# Swapping residues in a minibinder for a Prosthecobacter peptidoglycan endopeptidase

Target, peptidoglycan endopeptidase from Prosthecobacter sp.: MAPPAIVPLYFNGVYAFAHETHPAVVHQLLAAANELVGKPYKWGGGHKVLFDNGFDCSGSVSHVLYRAKLLDKPLSSSAFSRYAWPGPGNYVTLFVKPGHHVFMQICGLRFDTSGTQTGEGPRWRASSRSYDGFYPRHPAWL

Starting minibinder: NKILDRIEDRLQELMNKFMNRMEKRFKKRFGIPEDDEETDEMFDGIGETLQDMKDEIMEMLREMARRLQ

In silico complex, binder last:
């Protein structure tokens, strides 16, 4: 009997939570991401001040990774194209369109600044989107 | 340097206002939905380019200020 697939997150429509079977780092990532939900999109947000009042795409991804000790300084979308390891991860995948956009998927749930209204910032997004032009990267071992 | 920090804060504020206004006007002018991901990504890219230019200019100014001290 094959081992089960990665257990999905519990998602209540606004916030996402891990199960006890998920690694501690996944819990840390979700806590950090949940704190950003509802903050506005801010050009340059998260790059000079990690705990900012608004975030751009790469600033939000940088913040979440930093809080989980998977990044030690903010990166641009271009710089994320060389972050850690290429390809999809088991728990965490960054999808990078270099110089344009970056978002993340944690256990299959998308965390993204794009996809609703102009000026909305980072949040969990259950709707689908196009991944055309995005290259996957993932933190080592995840 | 407090003067350069204040200048940078002001530039960032102006960039935010400019980018938000331009994106909304672009979407309205061309009938693009507010949730259009491709347009959002285009403006993200423009914004990152502007941020890089601002950072480069500010670093040059801070280096000049350090040399004058």
């Amino acid at each position: 009997m094959a081992p089960p697939a990665i257990v999905p997150l519990y998602f209540n429509g606004v916030y996402a939570f891990a199960h006890e079977t998920h690694p501690a780092v996944v819990h840390q990532l979700l806590a950090a991401a949940n704190e950003l939900v509802g903050k506005p999109y801010k050009w340059g947000g998260g790059h000079k001040v990690l705990f900012d009042n608004g975030f751009d795409c790469s600033g939000s991804v940088s913040h979440v990774l930093y809080r989980a000790k998977l990044l030690d300084k903010p990166l641009s979308s271009s710089a994320f194209s060389r972050y850690a390891w290429p390809g999809p991860g088991n728990y965490v995948t960054l999808f990078v369109k270099p110089g344009h956009h970056v978002f993340m998927q944690i256990c299959g749930l998308r965390f993204d600044t794009s996809g609703t209204q102009t000026g909305e910032g980072p949040r969990w997004r259950a709707s689908s989107r196009s991944y055309d032009g995005f290259y996957p990267r993932h933190p080592a071992w995840l | 340097n407090k003067i350069l920090d204040r200048i940078e804060d002001r530039l960032q504020e102006l960039m935010n206002k400019f980018m938000n206004r331009m994106e909304k006007r672009f979407k309205k002018r061309f009938g693009i939905p507010e949730d259009d991901e491709e347009t959002d990504e285009m403006f993200d890219g423009i914004g990152e380019t502007l941020q890089d230019m601002k950072d480069e200019i500010m670093e040059m100014l801070r280096e000049m200020a350090r040399r004058l001290q």

Every structure and binding effect here is a computed prediction, plausible but unmeasured.

## Trial 1: E34Q+E41K

Is E34Q+E41K a neutral change for binding?

Prediction: No, it is highly detrimental. The binder's loop residue E34 hydrogen-bonds to target T118, while E41, in its second helix, forms salt bridges with target K97 and R129. The variant cannot be placed reliably. Lysine probably repels those positive partners, though either swap could contribute. The starting sequence remains the working design.

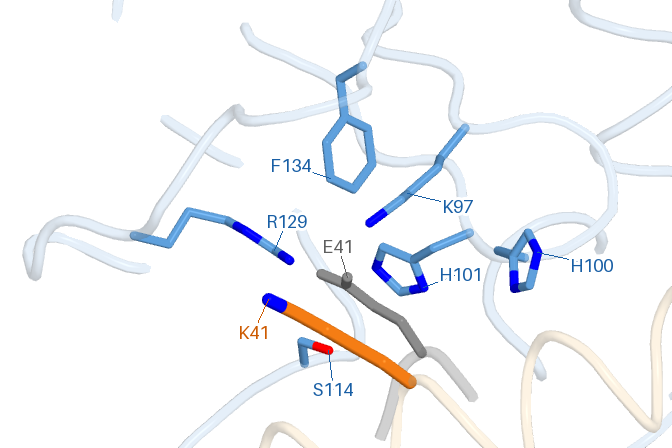
E41K near target K97, H101 and R129, with the old side chain gray, the new one orange and target residues blue. Each close-up shows one of several predicted models, with close polar atoms joined by dashes; the text follows the consensus of the predictions, so the two can differ.

## Trial 2: F43V

Does F43V disrupt the binder's association with the target?

Prediction: Yes, association is disrupted. In the binder's second helix, F43 rests against target W43. Valine keeps that contact, but probably covers less of the tryptophan ring and is less suited to a helix. The binder keeps F43.

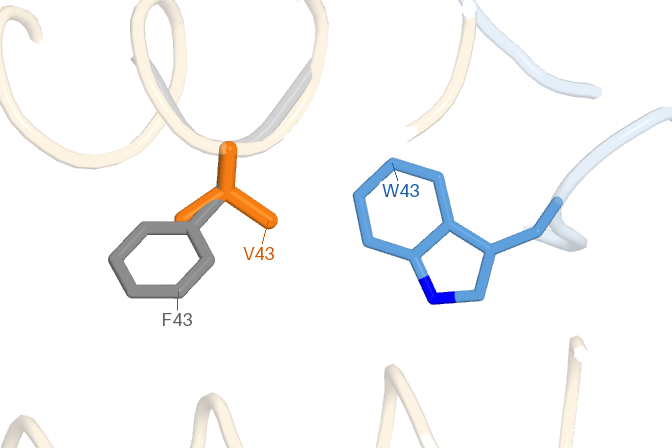
F43V beside target W43.

## Trial 3: E23Y+E48R

Does E23Y+E48R make the complex less stable?

Prediction: Yes, much less stable. The binder's E23, in the first helix, lies against target T118, and E48, in the second, hydrogen-bonds to target S58 and S77. No dependable binding position emerges for the variant. Arginine may fit poorly among groups that donate hydrogen bonds to a carboxylate, but tyrosine could share the blame. Both swaps are dropped.

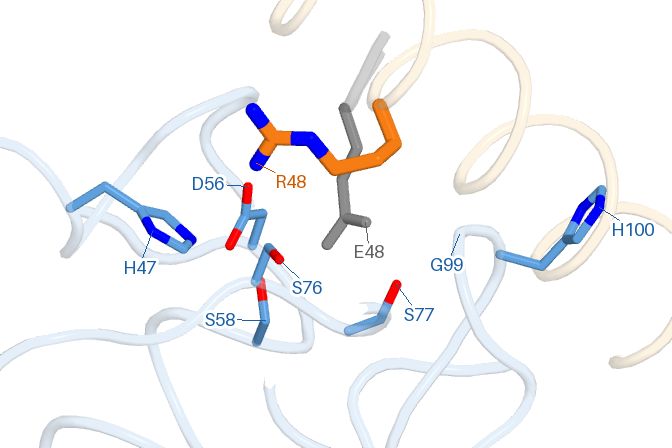
E48R near target S58, S76 and S77.

## Trial 4: D40L+D44H

Does D40L+D44H weaken the interaction?

Prediction: Yes, severely. Along the binder's second helix, D40 hydrogen-bonds to target S114, and D44 to target Y41 and H101 while touching C57. The variant's placement is uncertain. Leucine's side chain cannot hydrogen-bond and histidine is bulkier than aspartate, so either could upset this polar patch. Neither is kept.

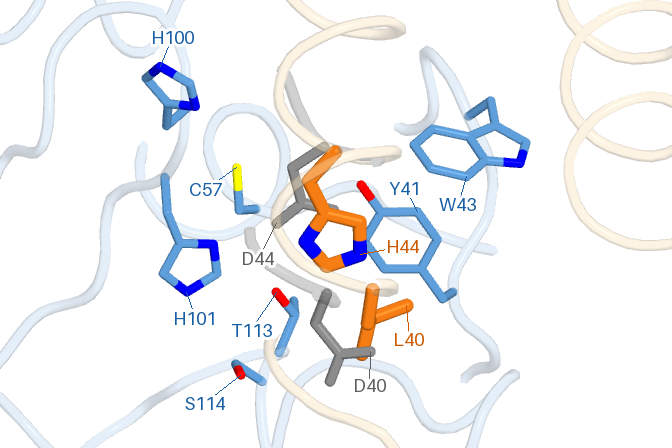
D40L+D44H near target Y41, C57, H101 and S114.

## Trial 5: E41H

Is E41H neutral as far as binding goes?

Prediction: No, it is very harmful. Replacing the binder's E41 removes the charge that pairs with target K97 and R129, and leaves no trustworthy model of the complex. This lone swap, like the earlier lysine, suggests that the position needs an acid. The working design is unchanged.

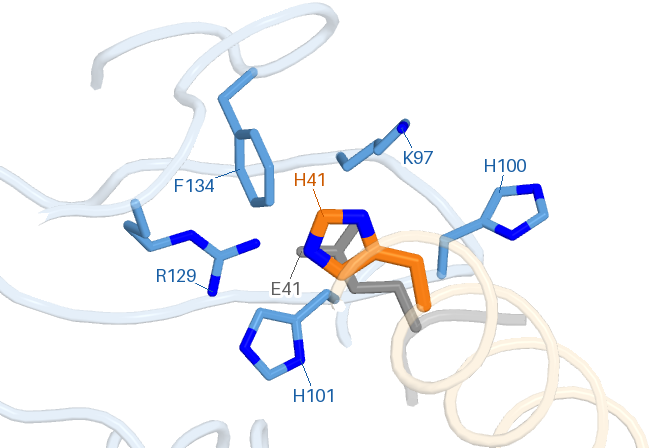
E41H near target K97, H101, R129 and F134.

## Trial 6: D40Q

Does D40Q disrupt association?

Prediction: No, association is promoted. The binder's Q40 preserves aspartate's hydrogen bond to target S114 and adds bonds to the backbone of target G115 and T116. Its greater reach, with an amide that both donates and accepts, probably suits this loop. Farther along, binder E48 trades its bond with target S58 for one with S76. D40Q joins the working design.

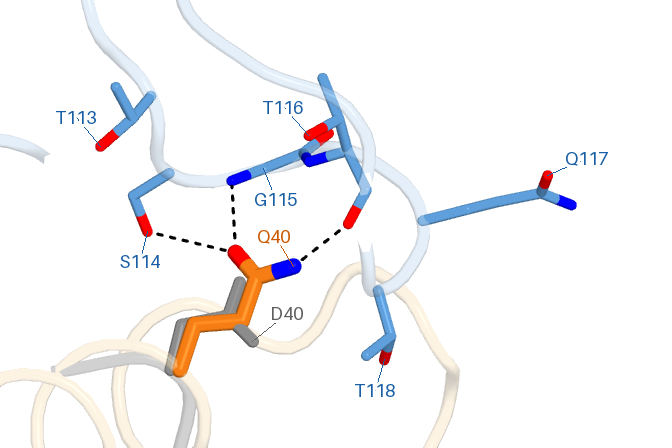
D40Q beside target S114, G115 and T116.

## Trial 7: Q12E+E23Y+E48Q

Does Q12E+E23Y+E48Q destabilize the complex?

Prediction: Yes, it becomes less stable. In the binder's first helix, E12 loses glutamine's hydrogen bond to the backbone of target W43, while Y23 touches both W43 and T118. Binder Q48 still bonds to target S77 but exchanges S76 for the H100 backbone. The lost bonds may outweigh the additions, though no swap is isolated. All are discarded.

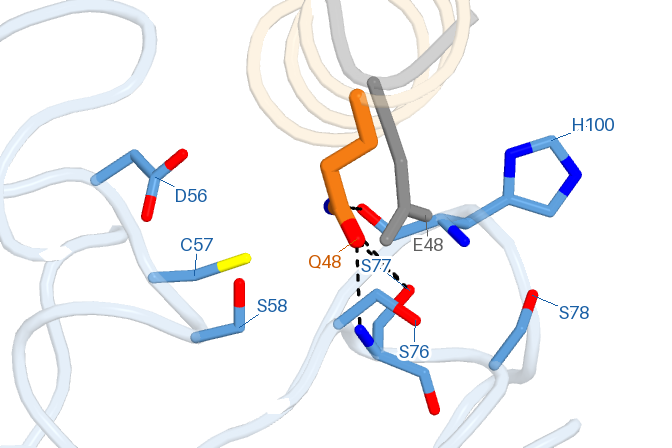
E48Q near target S76, S77 and H100.

## Trial 8: E8D+E34K+F43V

Does E8D+E34K+F43V weaken the interaction?

Prediction: Yes, greatly. Beforehand, binder E8 in the first helix pairs with target K48, E34 holds target T118, and F43 meets target W43. The variant has no reliable placement. F43V is already unfavorable alone, and a shorter acid at 8 and a reversed charge at 34 may compound the loss. The working design stands.

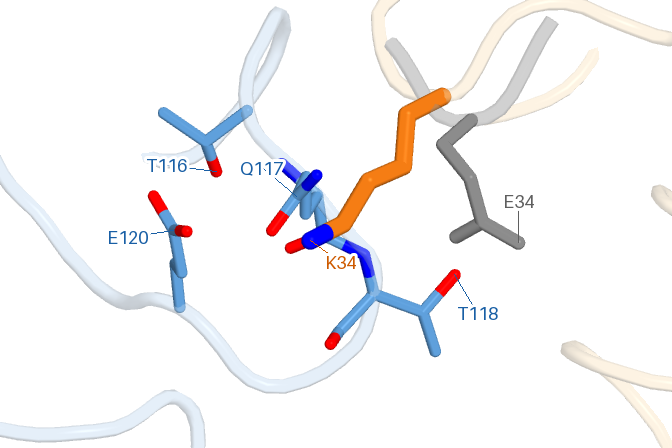
E34K near target Q117 and T118, with the variant laid onto the earlier design's pose.

## Trial 9: E41F+E48L

Is E41F+E48L a neutral change?

Prediction: No, it is strongly detrimental. Hydrophobic side chains replace the binder acids that engage target K97 and R129 from position 41, and S76 and S77 from position 48. How the variant would sit is unresolved. Depriving these polar groups of partners is a likely cost, and both glutamates stay.

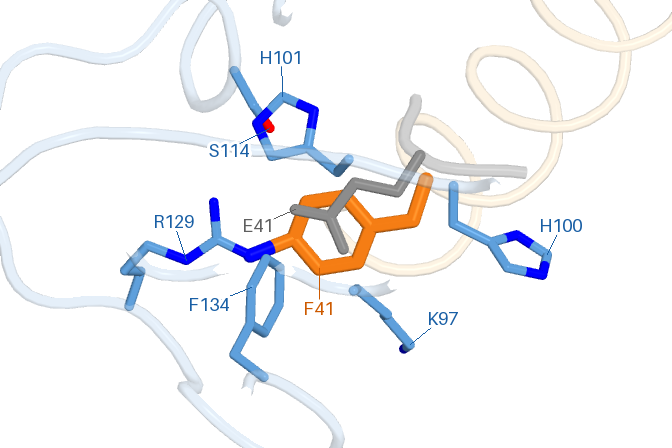
E41F near target K97, H101, R129 and F134.

## Trial 10: E8R+G47F

Does E8R+G47F disrupt association?

Prediction: Yes, badly. Binder E8 forms a salt bridge with target K48, and G47, in the second helix, only grazes target W43. The variant yields no credible arrangement. Arginine could repel the lysine, and phenylalanine could crowd a space that glycine leaves open. Neither swap carries forward.

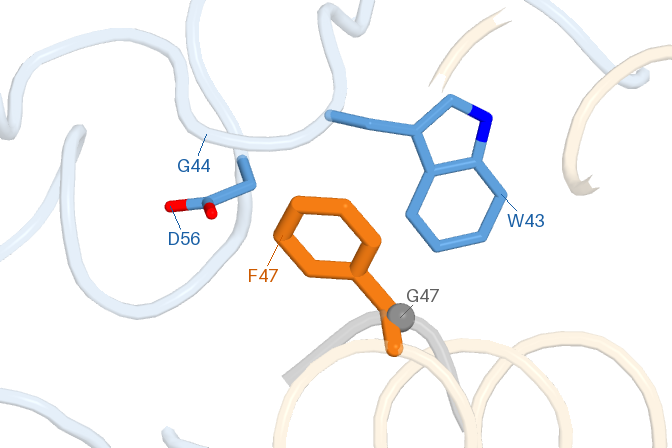
G47F near target W43, G44 and D56.

## Trial 11: G45Q

Does G45Q make the association less stable?

Prediction: Yes, far less stable. The binder's G45, in the second helix, just brushes target G99 and H100. Glutamine presses against both and hydrogen-bonds to H100, while binder E37 gains a salt bridge with target R110 and E41 loses touch with target F134. These contacts do not explain so large a loss. Perhaps the helix needs glycine to approach closely. G45 stays.

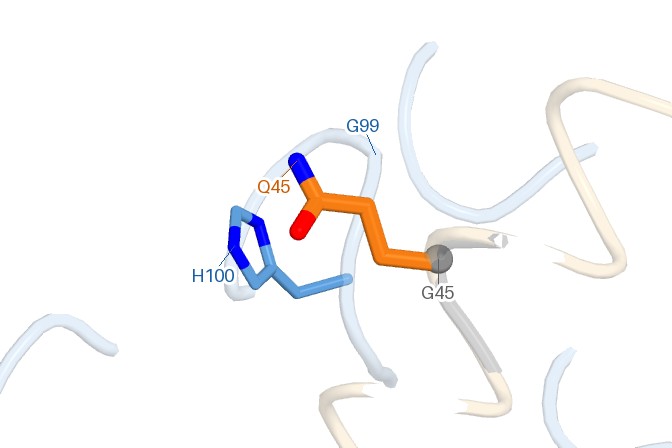
G45Q beside target G99 and H100.

## Trial 12: E8K+N16R+E48Q

Does E8K+N16R+E48Q weaken the interaction?

Prediction: Yes, by a wide margin. Binder K8 cannot keep the salt bridge to target K48. In the same helix, R16 lies along target Y41, K42 and W43 but loses asparagine's bond to the W43 backbone. Binder Q48 gives up the bonds to target S76 and S77, and Q40 those to S114 and T116. These scattered losses probably add up, and the swaps are dropped.

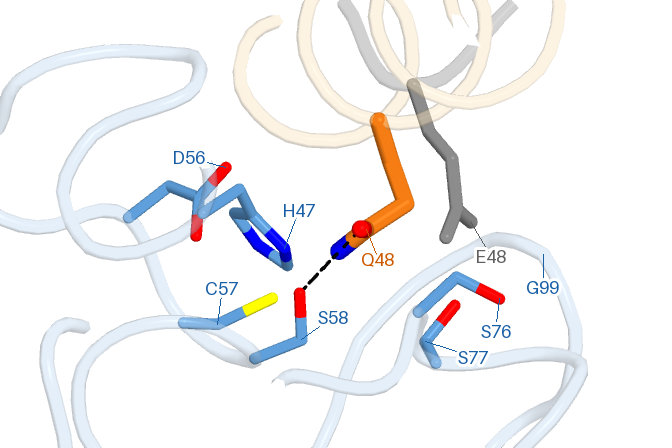
E48Q near target D56, C57, S58 and S77.

## Trial 13: E41D+D55N

Is E41D+D55N neutral for binding?

Prediction: No, it is beneficial. Binder D41 loses contact with target K97 and F134, but retains the R129 salt bridge and S114 hydrogen bond and adds a bond to H101. Binder E37 gains a salt bridge with target R110. Position 55, in the binder's second helix, has no lasting target contact either way. A better fit for the shorter acid is the likelier explanation, though it is not tested alone. Both swaps enter the working design.

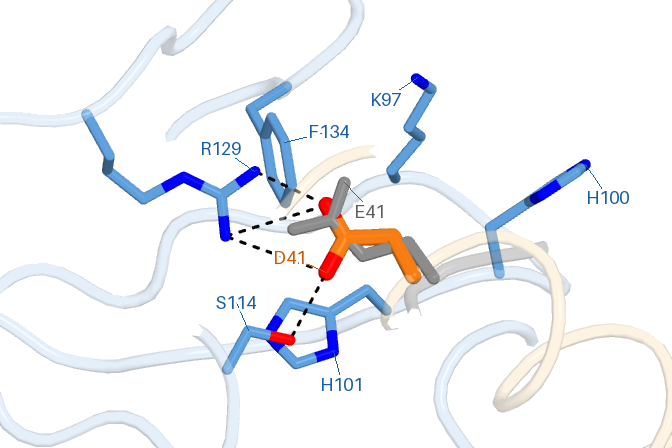
E41D near target H101, S114 and R129.

## Trial 14: N16Q+E34D+Q51V

Does N16Q+E34D+Q51V disrupt association?

Prediction: No, it promotes association. Binder Q16 keeps the bond to the backbone of target W43 and also reaches that of Y41. Binder D34 preserves glutamate's contacts with target Q117 and T118. In the binder's second helix, V51 touches target W43 as well as G44. Binder E48 regains its bond to target S58, although it now sits near the negative target D56. The added backbone bond and hydrophobic contact may both help, but the credit is shared. All three swaps are adopted.

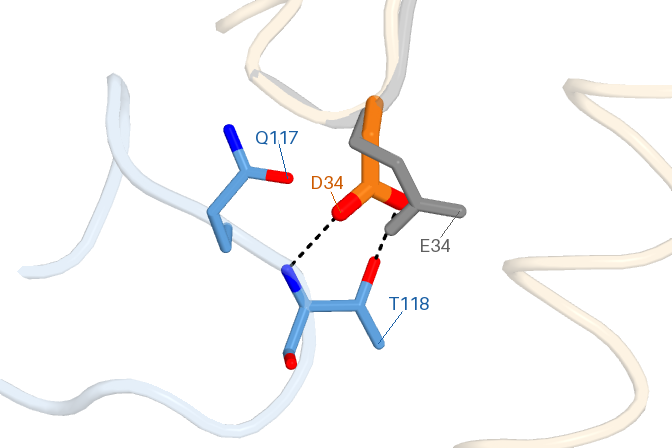
E34D beside target Q117 and T118.

## Trial 15: E37Q+N55M

Does E37Q+N55M make the complex less stable?

Prediction: Yes, stability falls. In the binder's second helix, Q37 offers only a hydrogen bond to target R110 where glutamate makes a salt bridge. Binder D35 also loses contact with target G115. Since position 55 still has no regular partner, the lost charge is the more plausible cause. Neither swap is kept.

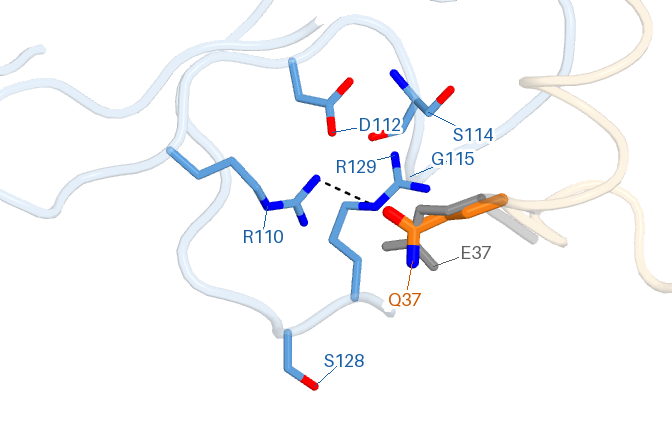
E37Q near target R110, S114, G115 and R129.

## Trial 16: I7L+M53K+E59D

Does I7L+M53K+E59D weaken the interaction?

Prediction: No, it is essentially unaffected. Binder position 7, in the first helix, and positions 53 and 59, in the second, make no persistent target contact before or after. That probably explains the tolerance. With nothing gained, the working design stays as it is.

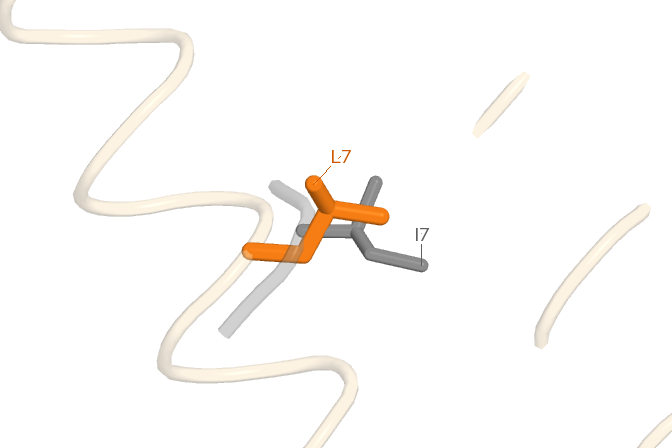
I7L, with no target residue close enough to be drawn.

## Trial 17: E23K

Is E23K a neutral change?

Prediction: No, it is detrimental. Binder E23 lies against target T118, whereas lysine contacts target W43. Binder M15 and F43 also gain contact with that tryptophan, but N20 and K24 lose T118, and Q16 loses its bond to target Y41. The first helix seems to settle less favorably, possibly because K23 repels the binder's own K27. E23 is retained.

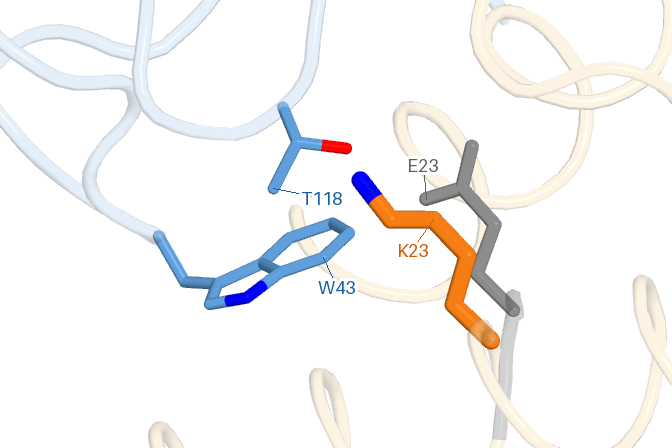
E23K near target W43 and T118.

## Trial 18: K24N+M42A+D44N

Does K24N+M42A+D44N disrupt association?

Prediction: Yes, it does. Binder N24 adds a hydrogen bond to lysine's contact with target T118, and position 42 only skims target H100 with either side chain. Binder N44 keeps the bonds to target Y41 and H101 and adds S114, but loses contact with C57. Aspartate's charge may matter, or methionine may support the binder's fold; the contacts do not settle it. The swaps are discarded.

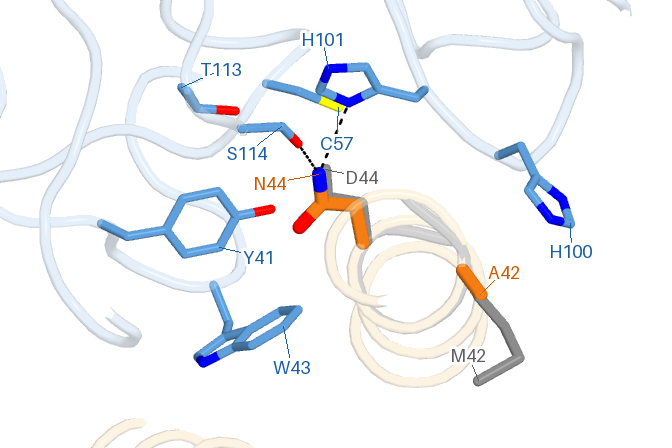
M42A+D44N near target Y41, C57, H100 and H101.

## The resulting design

The best design overall comes from trial 14 and carries N16Q+E34D+D40Q+E41D+Q51V+D55N. It is predicted to bind far better than the start, with a confidently modelled interface.

Final sequence: NKILDRIEDRLQELMQKFMNRMEKRFKKRFGIPDDDEETQDMFDGIGETLVDMKNEIMEMLREMARRLQ

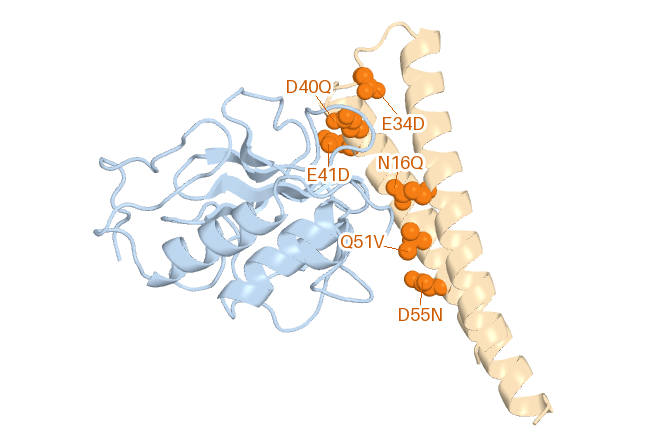
The whole final complex, with the target pale blue, the binder pale orange and side chains that differ from the start as orange spheres.

## What this target wants from a binder

The predictions favor an acidic face on the binder's second helix, with E37 pairing with target R110 and D41 with target R129 and H101. Binder D44 bonds to target Y41 and H101, and E48 to target S58 and S77. Every variant that removes one of these charges fares worse, though only position 41 is tested alone. The first helix adds E8 opposite target K48.

Around target W43, the models favor hydrophobic side chains at binder positions 19, 43 and 51, with phenylalanine preferred to valine at 43. Binder glutamines at 12 and 16 bond to the nearby target backbone, and N20 to W43 itself. Along the target loop from S114 to T118, the favored partners are polar binder residues: Q40, an acid at 34, and E23, K24 and K27 beside T118.

The predictions argue against positive or hydrophobic replacements for the interface acids, lysine at binder position 23, and bulk at G45, whose backbone bonds to that of target H100. Bulk at binder G47 is also suspect. Added contacts alone do not ensure better predicted binding, and the favored designs keep their acids while adjusting side-chain reach.